# Reviewing a minibinder against HtpX

The target was heat-shock protein HtpX from Actinomycetes, possibly a single domain of it.

Target sequence: MKHTNRNHVVTVLFACRKNAGRSQIAAALMAAKTDDRVRVLSAGTTPARELHPQTYETLAEIGLEPLDTTPTMLTGDNVSQSDWIITMGCGESCPIFPGTHYEDWDVADPANQPASVVREIREDIAQRVDQLIARLGLDQPTTSYTST

The site centred on a largely hydrophobic loop (Pro95 to Pro98) and the following strand, which runs through Tyr102 into an acidic stretch (Glu103, Asp104, Asp106).

Starting 69-residue minibinder: MRIYEFEGARIYVFEEEIDGQSYLIAKIYYPDGSYDEKRILRFLPVELSDYRIFFYRDNGRVRLRLEPR

Computed backbone of the complex, before any changes:
């Protein structure tokens, strides 16, 4: 398994339009599944003022909460900090930076959907996050546990 | 400009500057006459030749994965 670059905690940025649904759900799931082995960011191309209530609700069903409750603008600064950019929104302009992996996920917008639909969307995102974790090589360490 | 065929779709990938910003653009044409356009903002000094481009289907639509060489 190859190590990441010299900055050494892999940084994954999840982006959608509003940073109030899809990217927040993905970020919470990724962080919960990888703990401190991945630095997780999320952002929006036109961020909302606040998260959708459905985002809090669907995460709470599985014992999670959003990493950050303030939607954040997607900028050159947060993209330049990222090793992976994952976008979830058709037609949005999505940045790439030197050395950065880019990938787009066709995830339905959970805004104004009933809880059962939002749950299906969350589970779709969870499967994609699991696949990404596997591609990052974070499913099994090969060394003894270390304290520092 | 690069031209690709992927699972019946014809894909044109090229660089274009719009309002002082550089983009990688993919225009994807499907056999049924529909099309998609994807714009990826390129921060300079990113060059297209520094990436491998992979195509895949996601919910019936063609998407790109960019991997650094």
């Amino acid at each position: 398994m190859k190590h990441t670059n010299r900055n050494h905690v892999v940084t994954v940025l999840f982006a959608c339009r509003k940073n109030a649904g899809r990217s927040q759900i993905a970020a919470a799931l990724m962080a919960a599944k990888t703990d401190d082995r991945v630095r997780v960011l999320s952002a929006g191309t036109t961020p909302a003022r606040e998260l959708h209530p459905q985002t809090y609700e669907t995460l709470a069903e599985i014992g999670l909460e959003p990493l950050d409750t303030t939607p954040t603008m997607l900028t050159g600064d947060n993209v330049s900090q990222s090793d992976w950019i994952i976008t979830m929104g058709c037609g949005e302009s999505c940045p790439i930076f030197p050395g950065t992996h880019y990938e787009d996920w066709d995830v339905a917008d959970p805004a104004n959907q009933p809880a059962s639909v939002v749950r299906e969307i969350r589970e779709d995102i969870a499967q994609r996050v699991d696949q990404l974790i596997a591609r990052l090589g974070l499913d099994q360490p090969t060394t003894s546990y270390t304290s520092t | 400009m690069r031209i690709y065929e992927f699972e019946g779709a014809r894909i044109y990938v090229f660089e274009e500057e719009i309002d002082g910003q550089s983009y990688l653009i993919a225009k994807i044409y499907y056999p049924d006459g529909s099309y998609d356009e994807k714009r990826i903002l390129r921060f300079l000094p990113v060059e297209l030749s520094d990436y491998r481009i992979f195509f895949y289907r996601d919910n019936g639509r063609v998407r790109l994965r960019l991997e650094p060489r």

The binder met this site with strands 4 to 6 and their adjoining loops. Each round mutated the template, meaning the best design so far, and residues below are the binder's unless assigned to the target. All structures and outcomes here were computed, and none was measured.

## Round 1: Val46Ser, Tyr56His, Arg65Phe, Leu66Ser

Val46Ser, Tyr56His, Arg65Phe and Leu66Ser together ranked far worse than the starting design and gave no reliable pose. Val46 and Leu66 had covered hydrophobic target residues, while Tyr56 and Arg65 had engaged target Glu103. Losing nonpolar packing and a salt bridge may both have mattered.

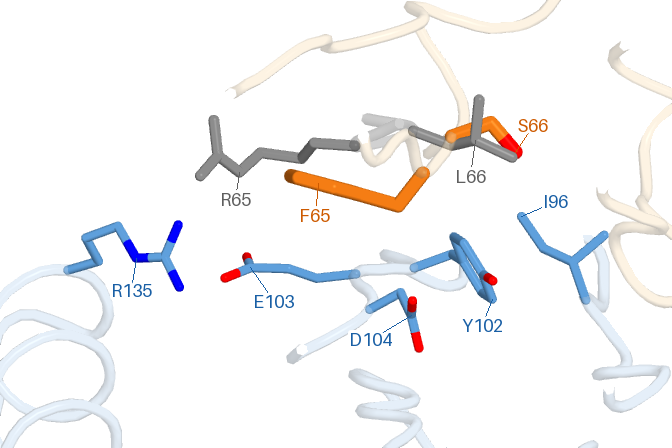
Leu66Ser and Arg65Phe, laid onto the earlier pose near target Ile96, Tyr102 and Glu103, with old side chains gray, new ones orange and target residues blue. Only one of the repeated predictions is pictured each time, with dashes for its possible hydrogen bonds; a bond that most other predictions lack is treated as absent in the text.

## Round 2: Asn59Asp, Arg65Gly

With Asn59Asp and Arg65Gly, the binder was predicted to bind more weakly, and its placement was uncertain. Asn59 had hydrogen-bonded to target Asp106, which an aspartate would probably repel. Glycine could not replace Arg65's salt bridge to target Glu103.

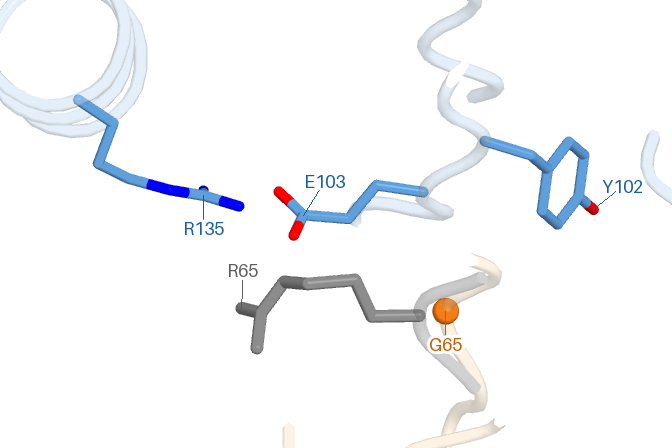
Arg65Gly beside target Tyr102, Glu103 and Arg135.

## Round 3: Lys38Gln, Leu41Ile

Lys38Gln with Leu41Ile ranked about the same and was not kept. Gln38 gave up the salt bridge to target Asp104. Ile41 packed against target Ser93 instead of Pro95 but preserved the backbone hydrogen bonds to target Cys94 and Ile96, which may explain the tolerance.

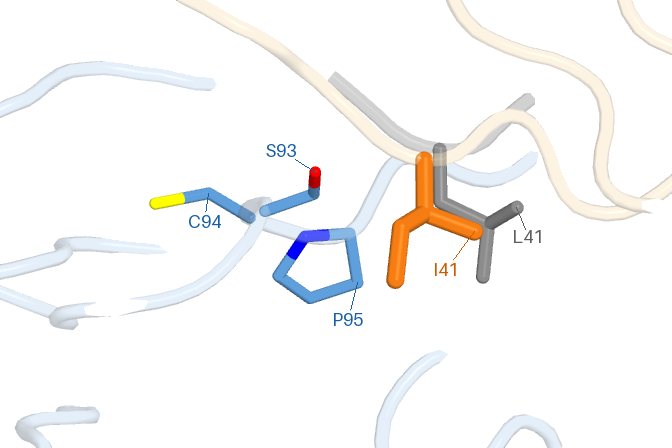
Leu41Ile beside target Ser93, Cys94 and Pro95.

## Round 4: Phe43Leu

Phe43Leu left predicted binding essentially unchanged, so the template stayed. The smaller leucine still touched target Pro95 and Phe97, but lost target Gly76, Val79 and the backbone bond to Ile96. New contacts, including Leu44 against target Phe97 and Pro98, may have compensated.

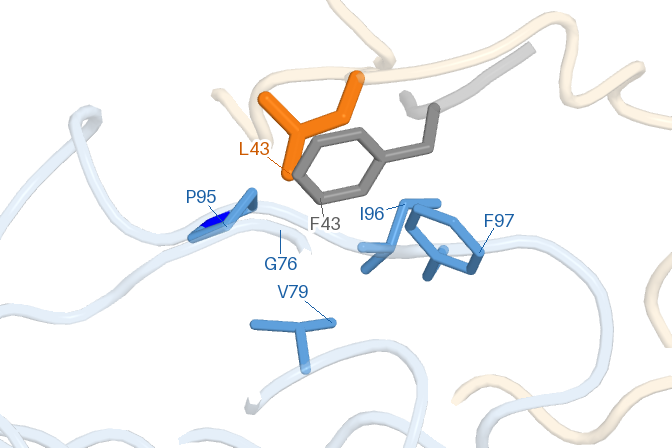
Phe43Leu among target Gly76, Val79, Pro95 and Phe97.

## Round 5: Tyr51Phe

Tyr51Phe ranked about level with the template and was not adopted. Removing the hydroxyl cost hydrogen bonds to the target backbone at Phe97 and Thr100, while the ring stayed against target Ile96. Those bonds apparently brought little net benefit.

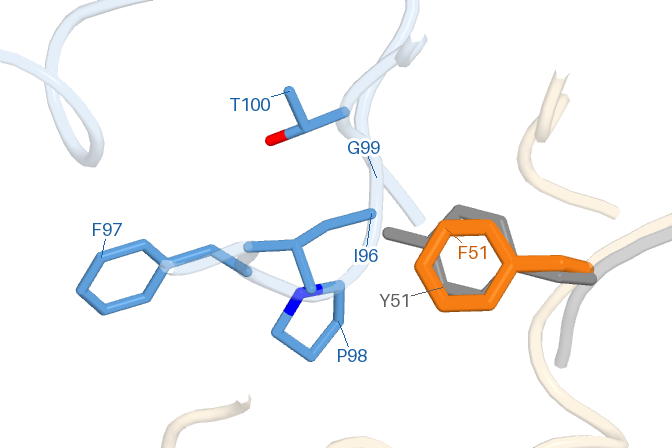
Tyr51Phe beside target Ile96, Phe97 and Thr100.

## Round 6: Arg42Ala, Phe43Leu

The Arg42Ala and Phe43Leu variant was predicted to bind better and became the template. Leu43 lay against target Val79, Pro95 and Phe97 and retained the backbone bond to target Ile96. Since Phe43Leu alone had been neutral, Arg42Ala seemingly made the difference, alone or in combination. Position 42 only grazed target Ile96 before and after, suggesting an indirect effect.

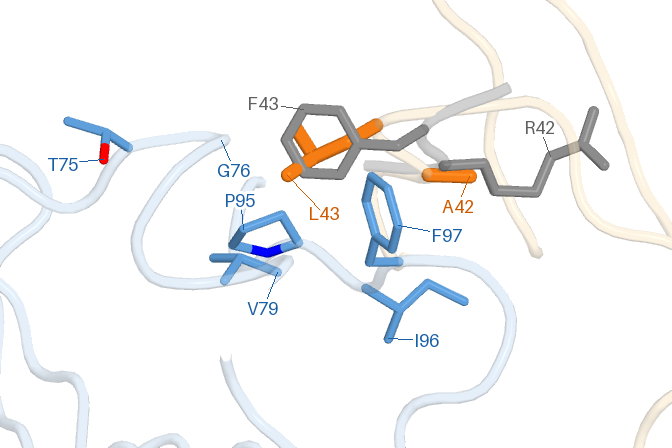
Phe43Leu and Arg42Ala near target Val79, Pro95, Ile96 and Phe97.

## Round 7: Leu44Gly, Val46Ala, Tyr51Phe, Phe54Ser

Leu44Gly, Val46Ala, Tyr51Phe and Phe54Ser ranked better and were all carried forward. Gly44 surrendered most of leucine's packing, while Ala46 sat against target Phe97 and Pro98. Phe51 traded hydrogen bonds to the target backbone for contact with target Ile96, and position 54 remained off the interface. Smaller neighbours may have helped the ring settle, but this round isolated no mutation.

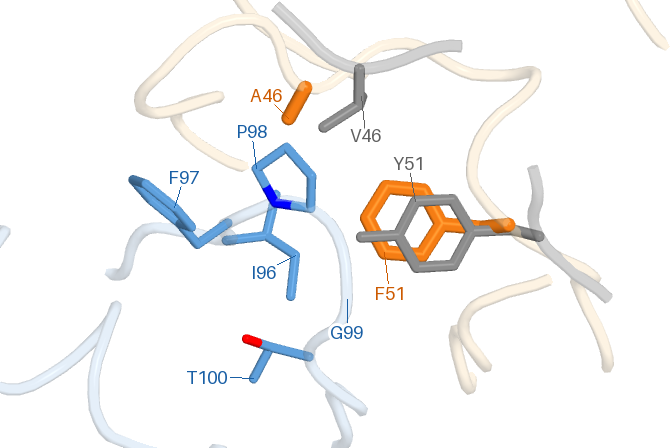
Tyr51Phe and Val46Ala beside target Ile96, Phe97 and Pro98.

## Round 8: Asp58Trp, Leu64Tyr

Asp58Trp with Leu64Tyr was predicted to bind far more weakly. Asp58 had bonded to the backbone of target Asp106 and paired with target Arg128; tryptophan lay instead against target Ala108, Glu120, Ile121 and Asp124. Asn59 also lost hold of target Asp106. Tyr64's new bonds to target Asp104 and Asp106 evidently did not make up for this.

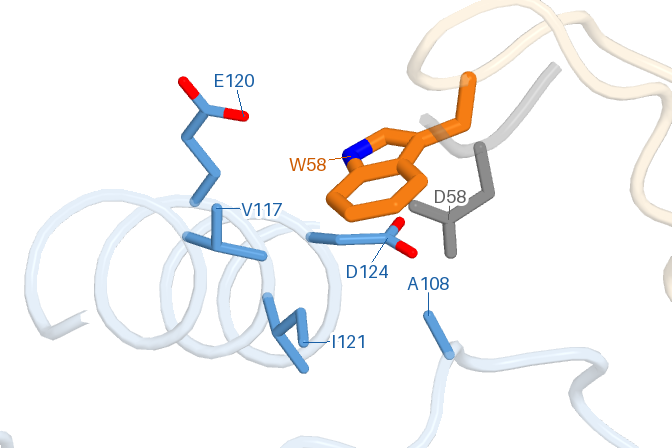
Asp58Trp near target Ala108, Glu120, Ile121 and Asp124, with the old binder laid onto the new pose.

## Round 9: Tyr23Gly

Tyr23Gly ranked worse. Tyrosine had only brushed target Glu92 and glycine made no lasting contact, so the interface explained little. Glycine generally suits strands poorly and may have destabilised the binder's strand 3.

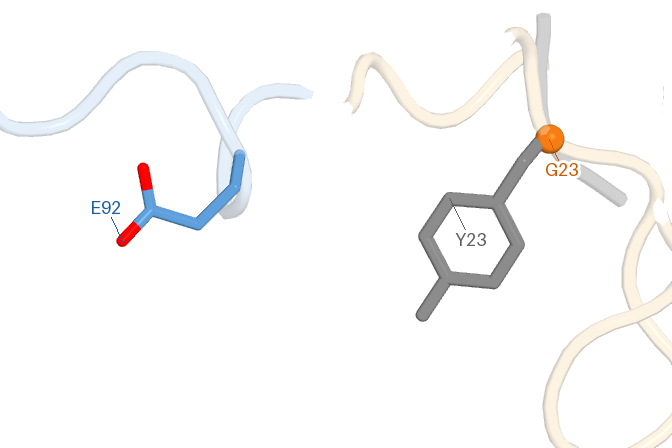
Tyr23Gly near target Glu92.

## Round 10: Glu47Arg

Glu47Arg was predicted to bind more tightly and entered the template. Neither residue at this loop position touched the target consistently, so contacts did not explain the gain. A more positive binder might suit the acidic site at long range, although round 6 had improved while removing an arginine.

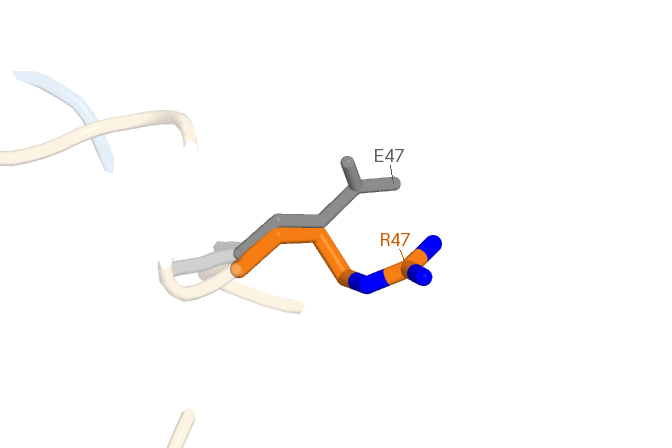
Glu47Arg, with no target residue close enough to draw.

## Round 11: Leu41Met, Ala42Phe, Asp58Tyr, Leu66Gly

Combining Leu41Met, Ala42Phe, Asp58Tyr and Leu66Gly gave a design that ranked far worse and could not be placed confidently. Glycine removed the side chain that had covered target Ile96 and Tyr102, and tyrosine removed the charge facing target Arg128. Both were plausible causes, inseparable from the strand 4 mutations.

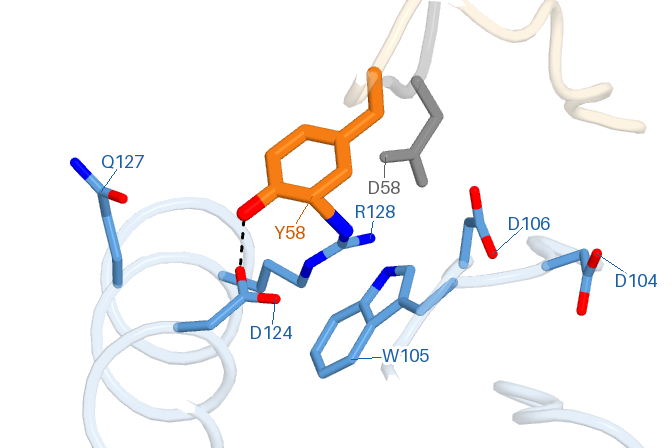
Asp58Tyr near target Asp106, Asp124 and Arg128.

## Round 12: Ala42Met, Phe51Lys, Asp58Gly, Glu67Ser

Predicted binding was far worse with Ala42Met, Phe51Lys, Asp58Gly and Glu67Ser, and no dependable pose emerged. Lysine would have brought a charge against hydrophobic target Ile96. Asp58's salt bridge and Glu67's contact with target Hisine-bearing position 101 were other possible losses.

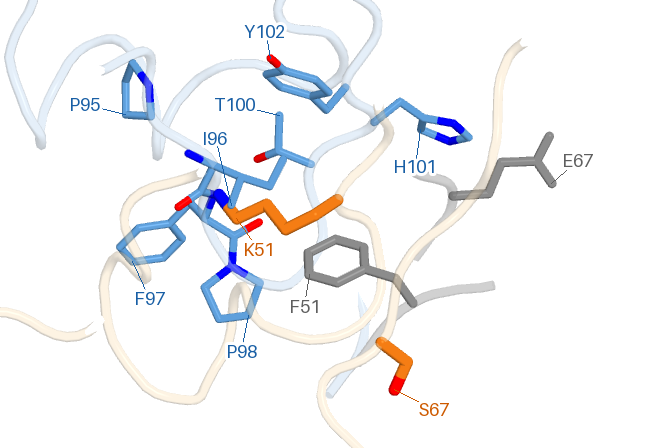
Phe51Lys and Glu67Ser, laid onto the earlier pose near target Ile96 and His101.

## Round 13: Leu41Phe, Phe51Leu

Leu41Phe and Phe51Leu ranked far worse. Phe41 touched target Gly91 and Ile96, losing leucine's contact with target Pro95 and its backbone bond to Ile96. Leu51 scarcely reached target Ile96. Both positions stayed hydrophobic, suggesting that shape mattered too.

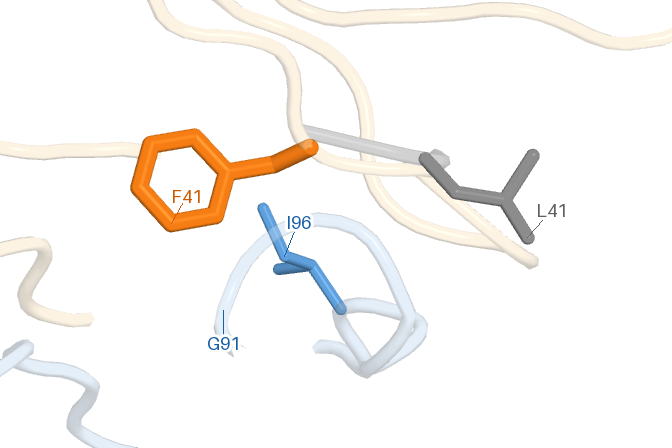
Leu41Phe near target Gly91 and Ile96, with the old binder laid onto the new pose.

## Round 14: Leu43Glu, Tyr56Arg

Leu43Glu plus Tyr56Arg was predicted to bind much more weakly, with no trustworthy pose. Glutamate probably suited target Pro95 and Phe97 poorly, since burying a charge is costly. Arginine might have complemented target Glu103, but it replaced a tyrosine that had packed there and bonded to the backbone of target Asp104.

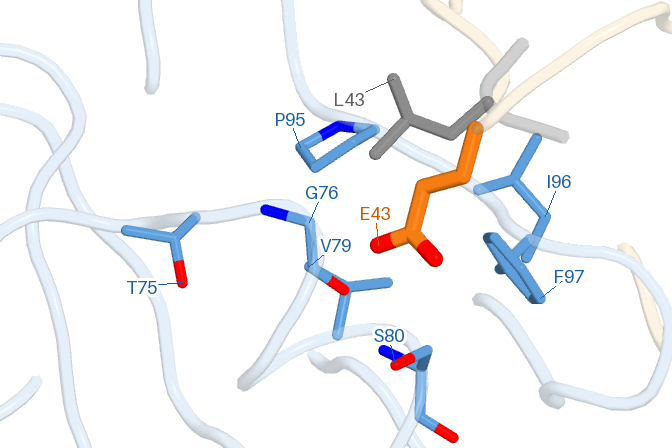
Leu43Glu, laid onto the earlier pose near target Val79, Pro95 and Phe97.

## Round 15: Arg39Ile, Phe51Met, Leu64Met, Arg69Glu

The variant carrying Arg39Ile, Phe51Met, Leu64Met and Arg69Glu ranked far worse. Position 39 lost target Glu92 and Pro68 lost target Thr100, but Met51 still met target Ile96, and positions 64 and 69 remained peripheral. These modest shifts hardly explained the drop; the missing ring or more negative charge may have contributed.

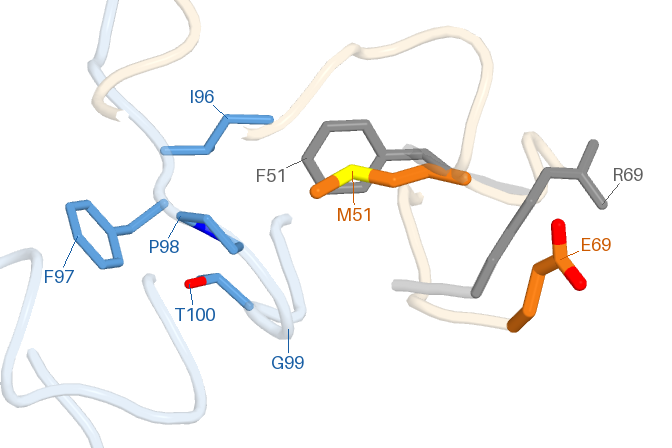
Phe51Met and Arg69Glu, with target Ile96 through Thr100.

## Round 16: Leu24Phe, Lys38Thr, Asn59Gln, Arg63Phe

Leu24Phe, Lys38Thr, Asn59Gln and Arg63Phe made predicted binding far weaker. Phe24 gained packing against target Ile96, but Gln59 kept only the bond to target Asp106's backbone. The salt bridges from Lys38 and Arg63 to the target's aspartates vanished, although Arg61 formed one with target Asp106. Round 3 had tolerated losing Lys38, which pointed toward the other mutations or their combination.

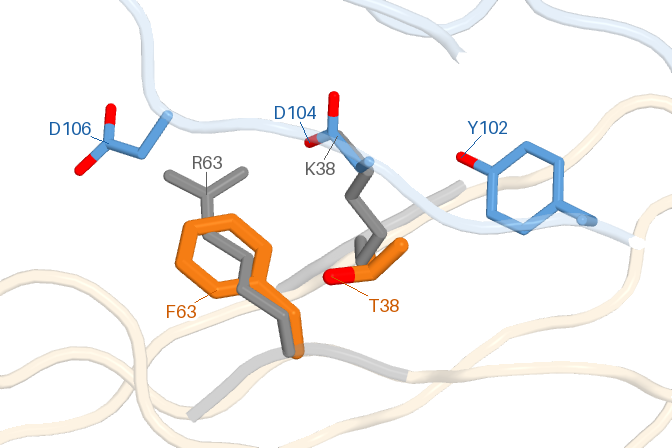
Arg63Phe and Lys38Thr beside target Tyr102, Asp104 and Asp106.

## Round 17: Ile40Pro, Leu41His, Leu64Met, Arg69Lys

Together, Ile40Pro, Leu41His, Leu64Met and Arg69Lys ranked far worse. Position 40 lost its packing against target Ile96 and Tyr102, position 41 its backbone bond to target Ile96, and Leu43 its contact with target Phe97. Proline, lacking a backbone amide hydrogen, may have distorted strand 4. Contacts at positions 64 and 69 hardly changed.

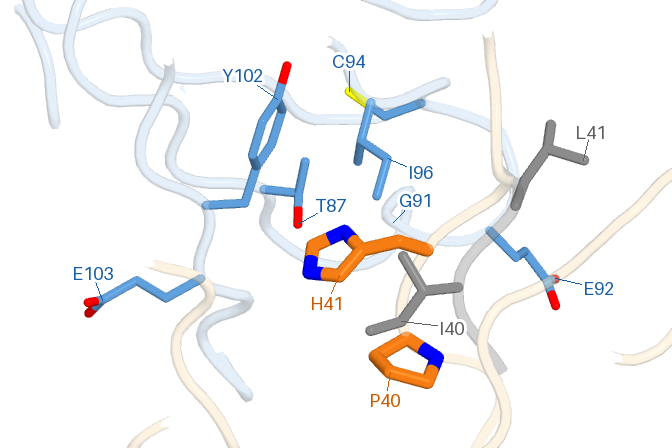
Leu41His and Ile40Pro near target Glu92, Ile96 and Tyr102, with the old binder laid onto the new pose.

## Round 18: Phe51Tyr

Phe51Tyr was predicted to bind far worse. Tyrosine still packed against target Ile96 and added a bond to target Phe97's backbone, while Arg65 replaced Tyr56 in packing against target Glu103. These contacts did not explain so large a loss. Because the two rings had ranked alike in round 5, the preference for phenylalanine probably depended on mutations adopted since.

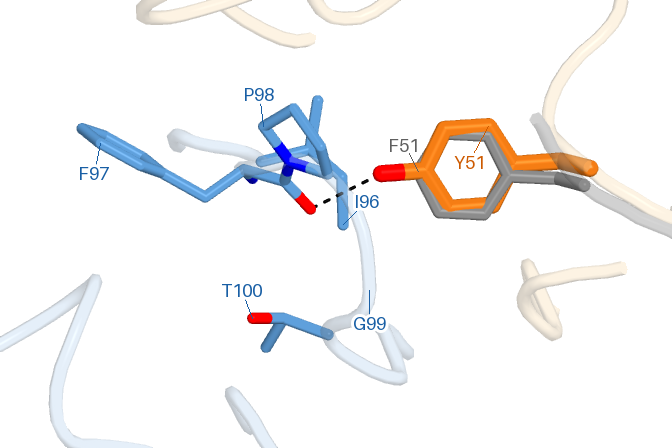
Phe51Tyr beside target Ile96, Phe97 and Thr100.

## The resulting design

The best design was the round 10 template, carrying Arg42Ala, Phe43Leu, Leu44Gly, Val46Ala, Glu47Arg, Tyr51Phe and Phe54Ser. It ranked far better than the start, with a confidently predicted interface.

Final sequence: MRIYEFEGARIYVFEEEIDGQSYLIAKIYYPDGSYDEKRILALGPARLSDFRISFYRDNGRVRLRLEPR

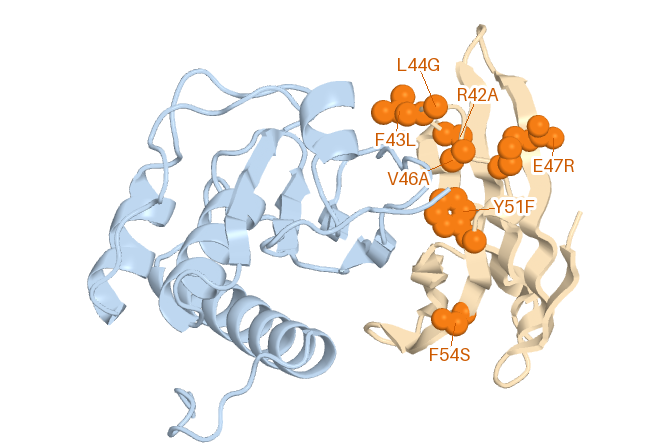
The final complex, with the target pale blue, the binder pale orange and side chains that differ from the start as orange spheres.

## What this target wants from a binder

The predictions favored well-fitted hydrophobic cover for the target loop. Ile40, Phe51 and Leu66 gathered around target Ile96, while Leu41 and Leu43 packed against target Pro95 and bonded to Ile96's backbone. Leu66 also paired with the target strand at Tyr102. Small residues at 42, 44 and 46 accompanied gains, though none was tested alone. Single mutations supported Arg47, Tyr23 over glycine and, in the final background, Phe51 over tyrosine.

Along the acidic stretch, the favored designs kept polar partners: Tyr56 and Arg65 at target Glu103, Arg63 at target Asp104 and Asp106, and Asn59 at target Asp106, with Asp58 facing target Arg128.

The predictions disfavored variants with charges at 43 or 51, proline at 40, aromatic residues at 41, a shortened side chain at 66, or a replacement for Asp58. Those warnings came from combined mutations, so each remains an inference about its position.